The target is shikimate kinase from Propionibacteriaceae.

Target sequence: MLIGAPGSGKSAVGALLAERWGVPHHDVDALIEAEVGTTIAEVFATHGEEWFRRVEVETTAATLGRTGVVSLGGGAPLAPATQQALAGEVVVWLQVSVPVAAGRVGLNVARPLLLGNVRGRLMKLLEQRTPVYRSLATHTVDTDGLDPAQVADQVAAAVVVR

Starting antibody Fv, numbered sequentially along each chain: VH: QVQLVQSGAEVKKPGSSVKVSCKASGGNFSTDRISWVRQAPGQGLEWMGGISILYGTINYAQKFQGRVTITADESTSTAYMELSSLRSEDTAVYYCARLPWGTYDKEKGVWGKGTTVTVSS VL: QSVLTQPPSVSAAPGQKVTISCSGSSSNIGRNYVSWYQQLPGTAPKLLIYDNSNRPSGIPDRFSGSKSGTSATLGITGLQTGDEADYYCGTLDFSRGVTFVFGGGTKLTVL

Structure prediction before any mutation:
């Protein structure tokens, strides 16, 4: 399982690990979009966050029963049901600093948030979520200064030693 | 056993519309996703669109946007596809199908037998 | 033109092995599971492979699937004359909302 904040590289690293290990990659955010039939942004706009979080919990639970590398959305580990389902699983926290995360989330997120403070929002999000990520993680990999392939190398080395 | 039963063959004139039905039996229609796929003579498969009953989401392939309307009636477990402004190029077999989609569908790969629509003047 | 590219045809003798490729992009194969369909002449398509490599009940193990990057491959070993059919790949595409796309199809001839 891969967890971490937006911009930590969960999906890119997850895809590389899946290819390396010859297993499927399950991106929970993509699965939610498939199940609902529209983007997560549109789900928030039309149904609200509470509705989205219920779908997220259900989709995450269904996906954790599958073989492969699972990349969770940034908010998914906050749900108590998801935390219980992760018990006994290999959970890798992809750590990222605020400056690096802000750069990685890119132009599309930055443009809607130009009416707000992207860096400040990411700092607050990381402050709120970091204790949860730390408590769930069986392994931590710092992604700052690394590309997805280098991060995948470190994850593979950490998991295999165990 | 899940089955998708489609309405019978249709012969239509150019400029008219056709509405094909797809009745689902077995399984749970309220959580179902029904796609519509067509195949012109000698050609490949074209996904036209689909409907998620659970989420109420309807998606259309861009090629058919504006001409196709997909609906469902939960009380009869039936999905419908209506194609308007018919042309001779719309002569094809029209299938309804449950395509592999997301994480919930254990009865994947169920196809109707197809409905032949012939458009001729 | 199909979003997913397949060879128009392949052929081999009975008992031989063939592979059928399916080339897509990061918005489809690169992000989602690939399924394969067999269509025998005059019939509706039948699901052959789902989730890249899984076989539904009743599909013999001489049919196999795999995926790497933005491409997928269907493998058929021990070819039989009854395998002569059209084969399609399919997957979700996320480039413009959520849609489903098929490859153009591959006609398999068993000589």
């Amino acid at each position: 399982m891969l967890i971490g904040a937006p911009g930590s590289g969960k999906s890119a690293v997850g895809a590389l690990l899946a290819e390396r290990w010859g297993v499927p990659h399950h991106d929970v955010d993509a699965l939610i979009e498939a199940e609902v039939g529209t983007t997560i942004a549109e789900v928030f706009a039309t149904h609200g966050e509470e509705w989205f979080r219920r779908v997220e919990v259900e989709t995450t639970a269904a996906t954790l029963g599958r073989t492969g590398v699972v990349s969770l959305g940034g908010g998914a580990p906050l749900a108590p049901a998801t935390q219980q389902a992760l018990a006994g699983e290999v959970v890798v926290w992809l750590q990222v600093s605020v400056p690096v995360a802000a750069g990685r989330v890119g132009l599309n997120v930055a443009r809607p948030l130009l009416l707000g403070n992207v860096r400040g929002r990411l700092m607050k999000l990381l402050e709120q979520r970091t204790p949860v990520y730390r408590s769930l993680a069986t392994h931590t990999v710092d992604t700052d200064g690394l590309d997805p392939a280098q991060v995948a190398d470190q994850v593979a080395a950490a998991v295999v030693v165990r | 056993q899940v089955q998708l039963v489609q309405s019978g063959a249709e012969v239509k004139k150019p400029g008219s519309s056709v509405k094909v039905s797809c009745k689902a039996s077995g399984g749970n229609f309220s959580t179902d996703r029904i796609s519509w796929v067509r195949q012109a003579p000698g050609q490949g498969l074209e996904w036209m669109g689909g409907i998620s009953i659970l989420y109420g989401t309807i998606n259309y392939a861009q090629k058919f946007q504006g001409r196709v309307t997909i609906t469902a009636d939960e009380s009869t477990s039936t999905a419908y596809m209506e194609l308007s402004s018919l042309r001779s190029e719309d002569t094809a077999v029209y299938y309804c199908a449950r395509l592999p989609w997301g994480t919930y569908d254990k009865e994947k790969g169920v196809w109707g037998k197809g409905t032949t629509v012939t458009v001729s003047s | 033109q199909s979003v997913l590219t397949q060879p128009p045809s392949v052929s081999a003798a009975p008992g031989q092995k063939v592979t059928i490729s399916c080339s897509g992009s990061s918005s489809n194969i690169g992000r989602n599971y690939v399924s394969w369909y067999q269509q025998l002449p005059g019939t509706a398509p039948k699901l052959l492979i789902y989730d890249n490599s899984n076989r539904p009940s009743g599909i013999p193990d001489r049919f196999s699937g795999s995926k790497s990057g933005t491409s997928a491959t269907l493998g058929i070993t021990g070819l039989q004359t009854g395998d002569e059919a059209d084969y399609y790949c399919g997957t979700l595409d996320f480039s413009r909302g959520v849609t489903f796309v098929f490859g153009g199809g591959t006609k398999l001839t068993v000589l």

All structures and binding changes described here are computed predictions, and none has been measured.

## Variant 1: VH T103I

VH T103, in CDR-H3, only grazes target E35 and R66. When the T103I variant is set against the starting design, its predicted binding is superior, and it becomes the best design so far.

The isoleucine packs against target L31, A62, T63 and R66, and its backbone hydrogen-bonds to R66, although VL R31 loses its packing on target A30. A larger, nonpolar side chain probably fills a largely hydrophobic patch that threonine leaves open.

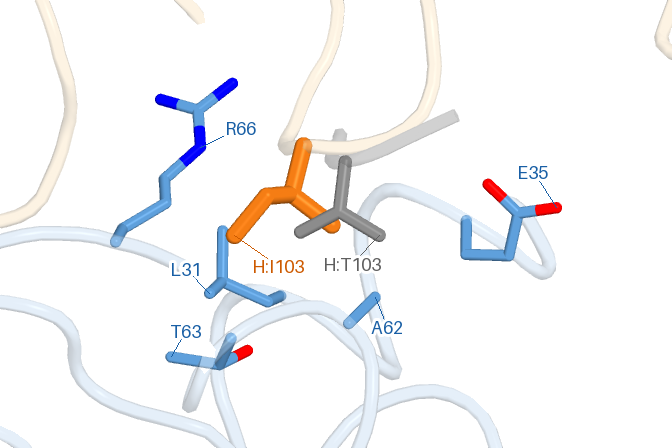
VH T103I beside target L31, E35, A62, T63 and R66, with the old side chain gray, the new one orange and the target's residues blue. Throughout, dashed lines are the polar contacts of just the one model drawn; some don't hold up in repeat predictions, and the text doesn't count them.

## Variant 2: VH T57I, VL F94V

VH T57, in CDR-H2, hydrogen-bonds to the backbone of target V36 and packs on V36 and G37. VL F94, in CDR-L3, rests on target A30 and E33. Assuming the binder acquires T57I and F94V, the complex is expected to be far less stable, so neither is kept.

No reliable pose emerges. Removing a hydroxyl at one site and an aromatic ring at the other could each be costly, but this variant cannot separate them.

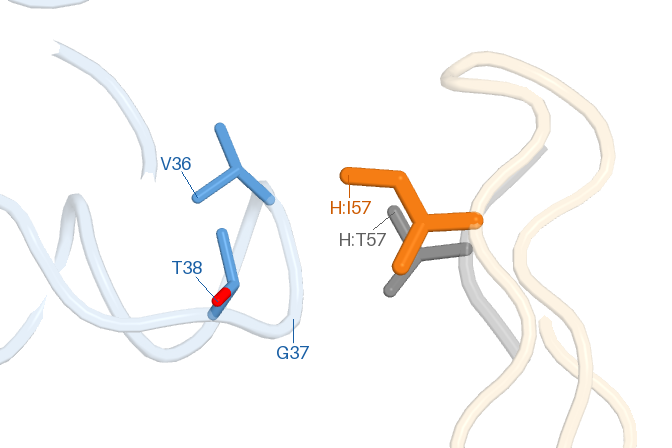
VH T57I with target V36, G37 and T38.

## Variant 3: VL Y33S, L92E

VL Y33, in CDR-L1, hydrogen-bonds to target H26 and packs on H26 and L31, while VL L92, in CDR-L3, lies against target A34. Predicted binding after Y33S and L92E is much weaker, and both are discarded.

The binder cannot be placed with confidence. Serine may be too short to replace the ring, and glutamate may put a charge against a nonpolar spot near target E33 and E35.

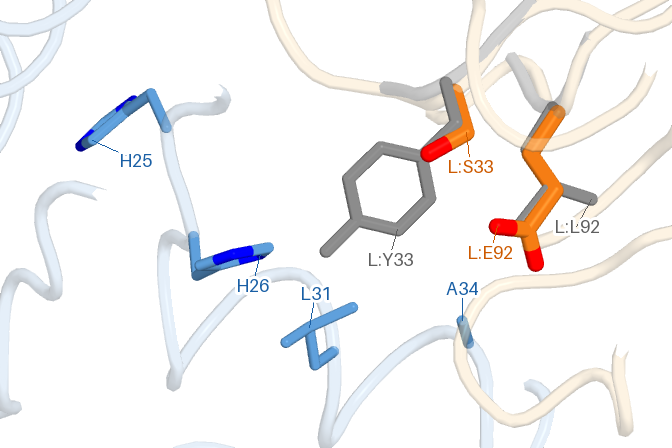
VL Y33S and L92E laid onto the earlier design's pose, with target H25, H26, L31 and A34.

## Variant 4: VL N32D, R96S, V98I

VL N32 in CDR-L1 and R96 in CDR-L3 have no steady contact with the target. VL V98, also in CDR-L3, packs on target E33, G37 and T38. Compared with the best design so far, the N32D, R96S and V98I variant is predicted to bind better, and all three replacements are carried forward.

VL I98 touches the same residues as valine did, and D32 and S96 make no lasting contact. VH Y55 loses a hydrogen bond to target E35, and VL L92 and F94 lose their packing on target A34 and E33, respectively. The extra carbon of isoleucine may give a snugger fit, but the contacts do not show which replacement is responsible.

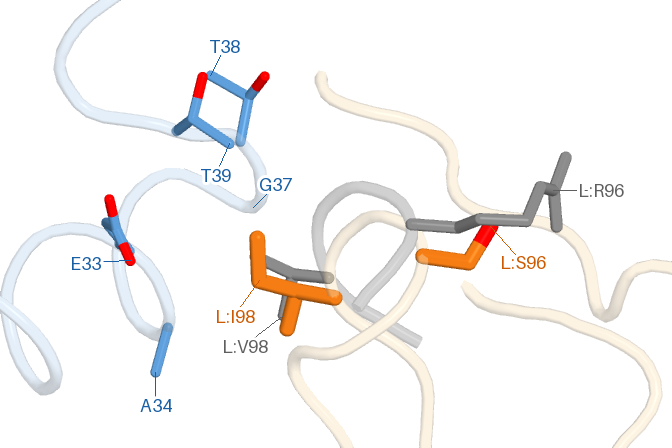
VL V98I and R96S with target E33, A34, G37, T38 and T39.

## Variant 5: VH Y55L, VL Y33T, I98Y

VH Y55, in CDR-H2, packs on target E35, V36 and W51. VL Y33 contacts target H26 and L31, and VL I98 covers target E33, G37 and T38. With Y55L, Y33T and I98Y, the modelled complex is far less stable, and the set is dropped.

There is no dependable pose to inspect. Two contacting rings disappear while a bulky one enters at VL 98, and any of these changes could disturb the fit.

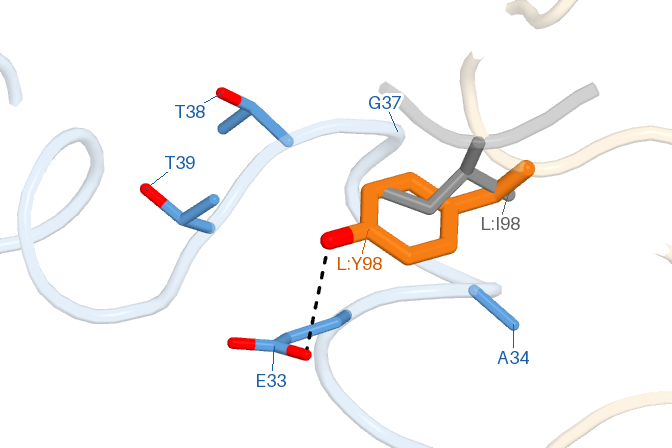
VL I98Y with target E33, A34, G37, T38 and T39.

## Variant 6: VL I98L

VL I98 meets target E33, G37 and T38, where a helix gives way to a loop. Computed binding after I98L is weaker, so isoleucine stays.

Leucine packs on target A34 and G37, giving up E33 and T38, and VH T57 loses its packing on target V36. Because the two side chains are isomers, shape is the likely cause. Isoleucine and valine both branch at the beta carbon and reach the same residues, whereas leucine branches farther out.

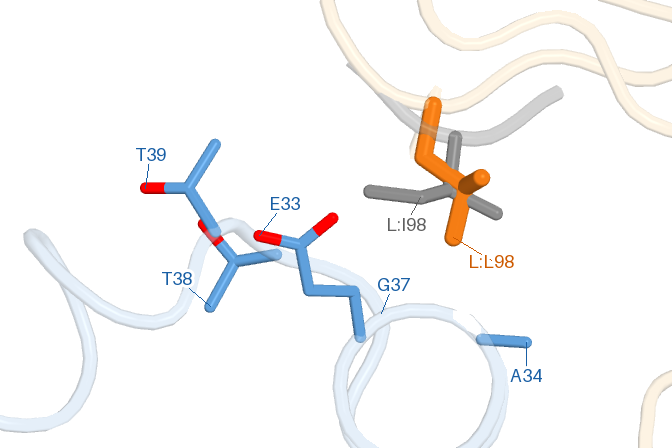
VL I98L with target E33, A34, G37, T38 and T39.

## Variant 7: VH G102E

VH G102, in CDR-H3, lightly brushes target L31 and A34. Set against the best design so far, the G102E variant shows markedly inferior predicted binding, and glycine is retained.

The prediction settles on no trustworthy pose. There is probably little room for a side chain so close to the target helix, and a carboxylate may be repelled by nearby target E35. The loop may also need glycine's backbone flexibility.

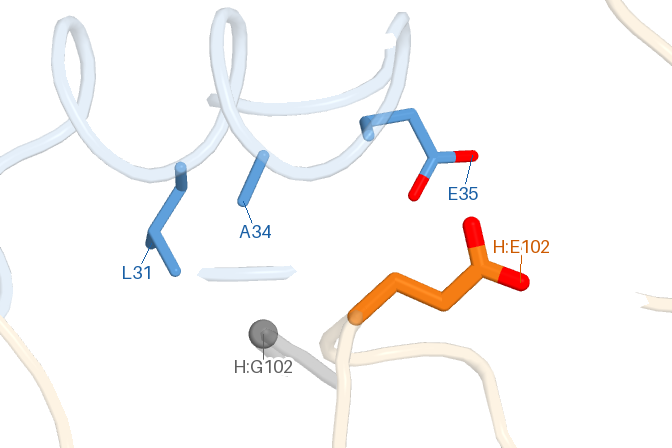
VH G102E with target L31, A34 and E35.

## Variant 8: VL Y33W, N52Y

VL Y33 hydrogen-bonds to target H26 and packs on H26 and L31, while VL N52, in CDR-L2, just reaches target P24. If the binder takes on Y33W and N52Y, the complex is predicted to be less stable, and neither is adopted.

The tryptophan packs on target A30 and L31 but loses H26, and VL Y52 only skims target V23 and P24. New hydrogen bonds link the VH I103 backbone to target E35 and VL D32 to the target H25 backbone. The larger rings may fit poorly, though the cost cannot be assigned to either.

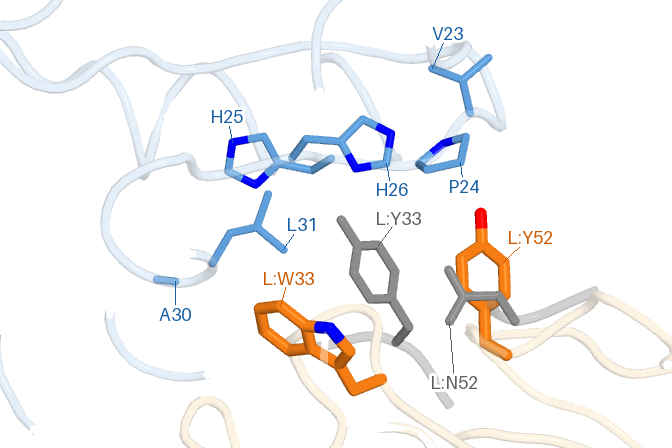
VL Y33W and N52Y with target V23, P24, H25, H26, A30 and L31.

## Variant 9: VH W101F, Y104L, VL I98V

In CDR-H3, VH W101 packs on target A34 and hydrogen-bonds to its backbone. VH Y104 packs on target E35, T59 and A62, with hydrogen bonds to E58 and T59. VL I98 lies on target E33, G37 and T38. Binding after W101F, Y104L and I98V is predicted to be much weaker, and none is kept.

VH F101 hardly reaches the target. VH L104 packs on target E35 and E58 and makes a backbone hydrogen bond to E35, but loses T59 and A62. VL V98 keeps isoleucine's partners. VH R33 also loses its bond to target A34, and VH T57 its packing on G37, while VL L92 and F94 regain some packing. The missing indole NH and phenolic hydroxyl are plausible causes, although neither replacement is tested alone.

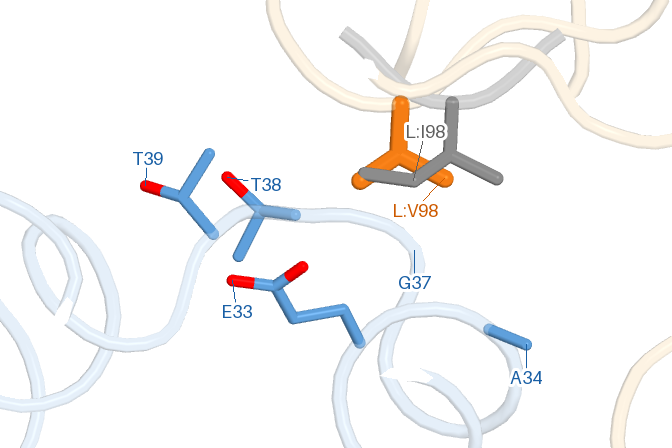
VL I98V with target E33, A34, G37, T38 and T39.

## Variant 10: VH Y55F

The ring of VH Y55 sits against target E35, V36 and W51. In comparison with the best design so far, the Y55F variant's modelled binding is inferior, so tyrosine remains.

Phenylalanine packs on the same residues, and the contacts leave the loss unexplained. The hydroxyl, which bonded to target E35 in an earlier design, may still offer a useful polar interaction.

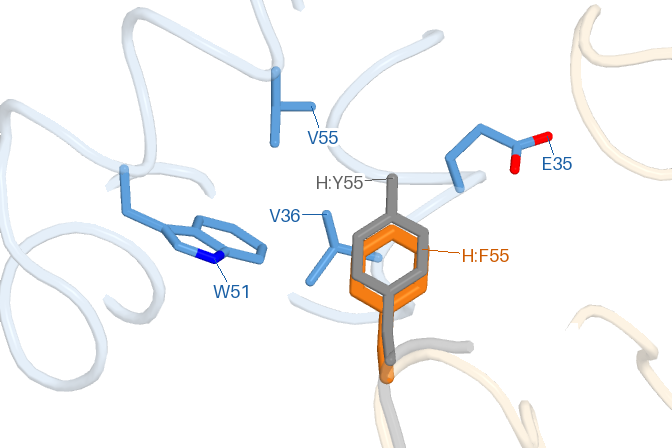
VH Y55F with target E35, V36, W51 and V55.

## Variant 11: VL Y33R

VL Y33 rests on target H26 and L31 and hydrogen-bonds to H26. Given Y33R, the complex is expected to be about as stable as before, and the best design so far is unchanged.

The arginine packs on target P24 instead and comes close to the like charge of target R66. VH I103 loses its packing on R66 but gains packing on target E35 and T59 and a backbone hydrogen bond to E35. These shifts may offset one another, suggesting that tyrosine is not essential at VL 33.

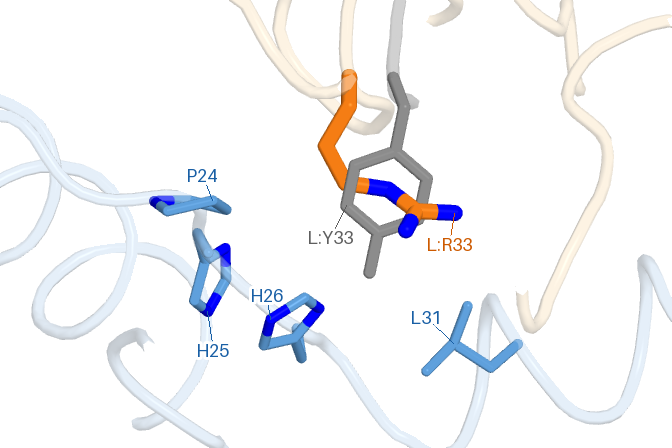
VL Y33R with target P24, H25, H26 and L31.

## Variant 12: VH I103D, VL F94Y

VH I103 packs on target L31, T63 and R66, with a backbone hydrogen bond to R66, and VL F94 packs on target A30. Predicted binding after I103D and F94Y is weaker, and both are set aside.

The aspartate loses isoleucine's contacts and sits near the like charge of target E35, while VL Y94 hydrogen-bonds to the target A30 backbone. Aspartate is the likelier cause, given the gain from isoleucine in variant 1, but the tyrosine's own effect is unknown.

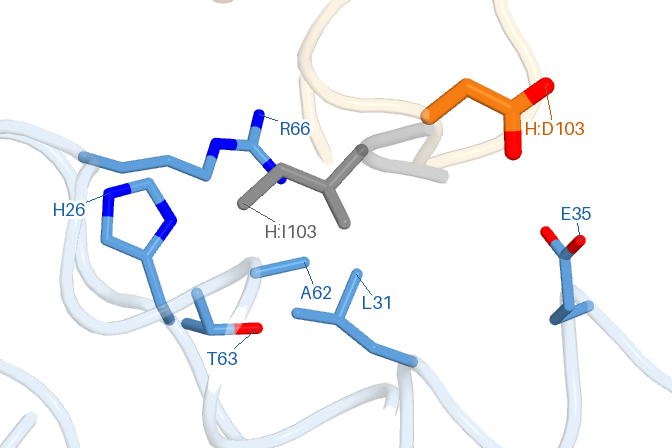
VH I103D with target H26, L31, E35, A62, T63 and R66.

## Variant 13: VH T57I

VH T57 packs on target V36 and G37 and hydrogen-bonds to the V36 backbone. Carrying T57I alone, the variant is predicted to bind less well than the best design so far, and threonine stays.

Isoleucine preserves the packing but cannot form the hydrogen bond, which probably explains the loss despite a salt bridge gained between VL R31 and target E33. The drop is smaller than in variant 2, hinting that VL F94V contributed there, although the parent designs differ.

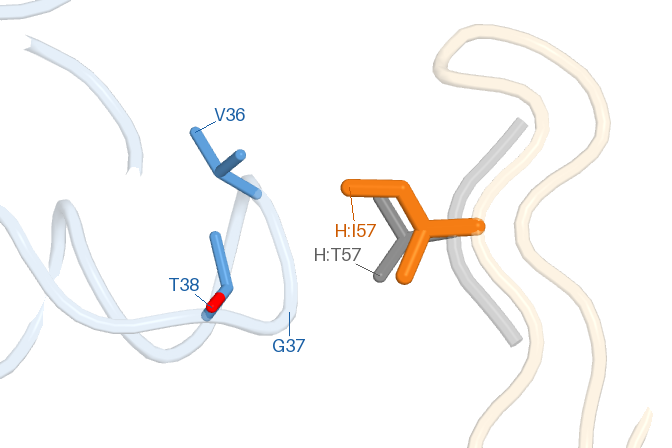
VH T57I with target V36, G37 and T38.

## Variant 14: VH G109D, VL F100Y

Neither VH G109 in CDR-H3 nor VL F100 in CDR-L3 steadily touches the target. Assuming the binder acquires G109D and F100Y, the computed complex is more stable, and this becomes the best design so far.

The new residues make no steady contact either. VL Y33 gains packing on target P24, and VH T57 loses its packing on target G37. An indirect effect on the loops is possible, but the contacts do not account for the gain.

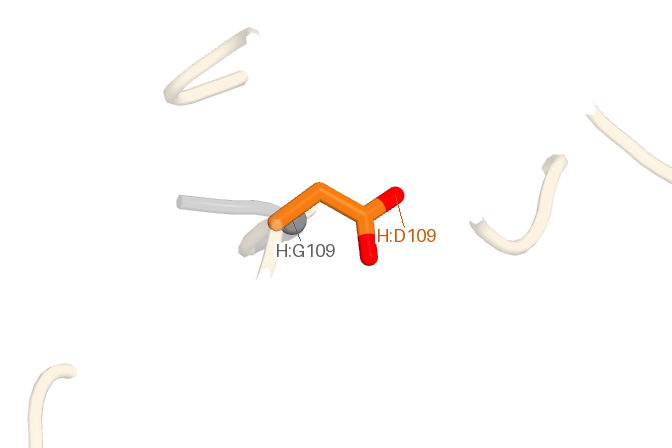
VH G109D, with no target residue close enough to be drawn.

## Variant 15: VH K106R

VH K106, in CDR-H3, has no persistent target contact. Expected binding after K106R is about the same, and lysine is retained.

The arginine approaches the like charge of target R66. VH I103 trades packing on R66 for target E35 and T59 and gains a backbone hydrogen bond to E35, while VL Y33 and I98 lose touch with target P24 and G37, respectively. The gains and losses appear to cancel.

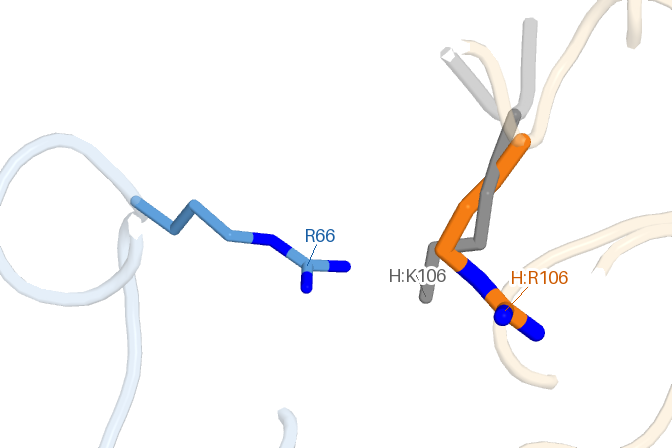
VH K106R with target R66.

## Variant 16: VH T31K, K106R

VH T31, in CDR-H1, lacks a steady target contact, as does VH K106. When the T31K and K106R variant is set against the best design so far, predicted binding is essentially indistinguishable, and neither is carried forward.

VH K31 makes no lasting contact, and VH R106 again lies near target R66. VH I103 gains packing and a backbone hydrogen bond with target E35, and VL Y33 exchanges packing on target P24 for a hydrogen bond to R66. Read with variant 15, this suggests that T31K has little effect.

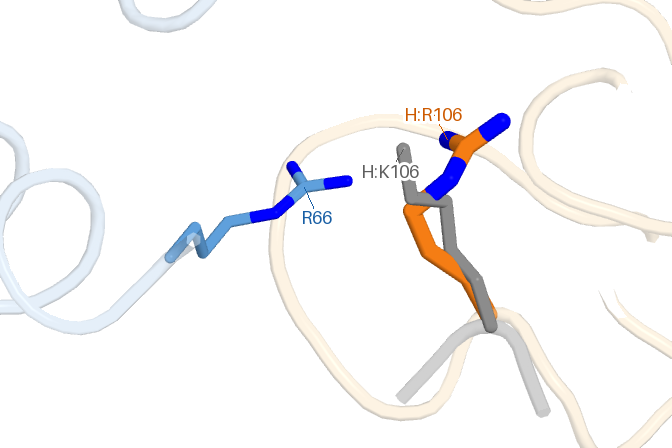
VH K106R with target R66.

## What the predictions favor

The best design overall is variant 14, which carries VH T103I and G109D with VL N32D, R96S, V98I and F100Y. It is predicted to bind far better than the starting design, with moderate confidence in the modelled interface.

Final sequence: VH: QVQLVQSGAEVKKPGSSVKVSCKASGGNFSTDRISWVRQAPGQGLEWMGGISILYGTINYAQKFQGRVTITADESTSTAYMELSSLRSEDTAVYYCARLPWGIYDKEKDVWGKGTTVTVSS VL: QSVLTQPPSVSAAPGQKVTISCSGSSSNIGRDYVSWYQQLPGTAPKLLIYDNSNRPSGIPDRFSGSKSGTSATLGITGLQTGDEADYYCGTLDFSSGITYVFGGGTKLTVL

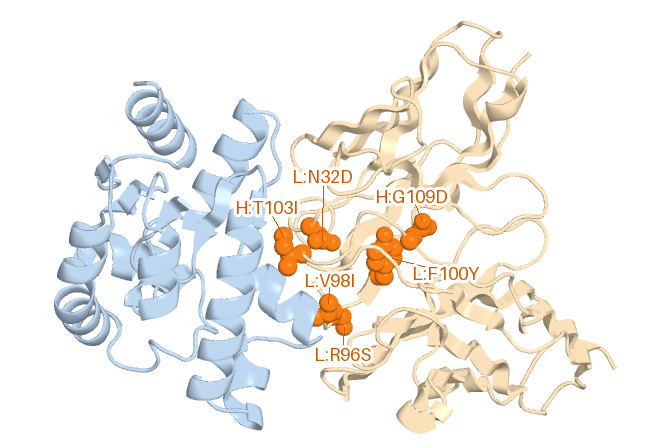
The whole final complex, with the target pale blue, the binder pale orange and the side chains that differ from the start as orange spheres.

The modelled interface centers on the target helix and loop from A30 to T38. Along this stretch the predictions favor side chains that hydrogen-bond to exposed backbone: VH R33 to target A34 and E35, VH W101 to A34, VH T57 to V36 and VH N59 to G37. On the flank, VL D51 forms a salt bridge with target R66, and framework VL S68 bonds to target E19.

The preferred packing comes from a nonpolar isoleucine at VH 103 against target L31, A62, T63 and R66, a beta-branched residue at VL 98 against target E33, G37 and T38, and tyrosine at VH 55 against target E35, V36 and W51. The aromatic VH Y104 and VL F94 also seem worth keeping, though they were replaced only in combinations. VL 33 accepts tyrosine or arginine, while variants with serine, threonine or tryptophan there fare worse, always alongside other replacements.

The predictions argue against acidic side chains at VH 102 and probably VH 103, against leucine at VL 98, and against removing the hydroxyl at VH 55 or VH 57.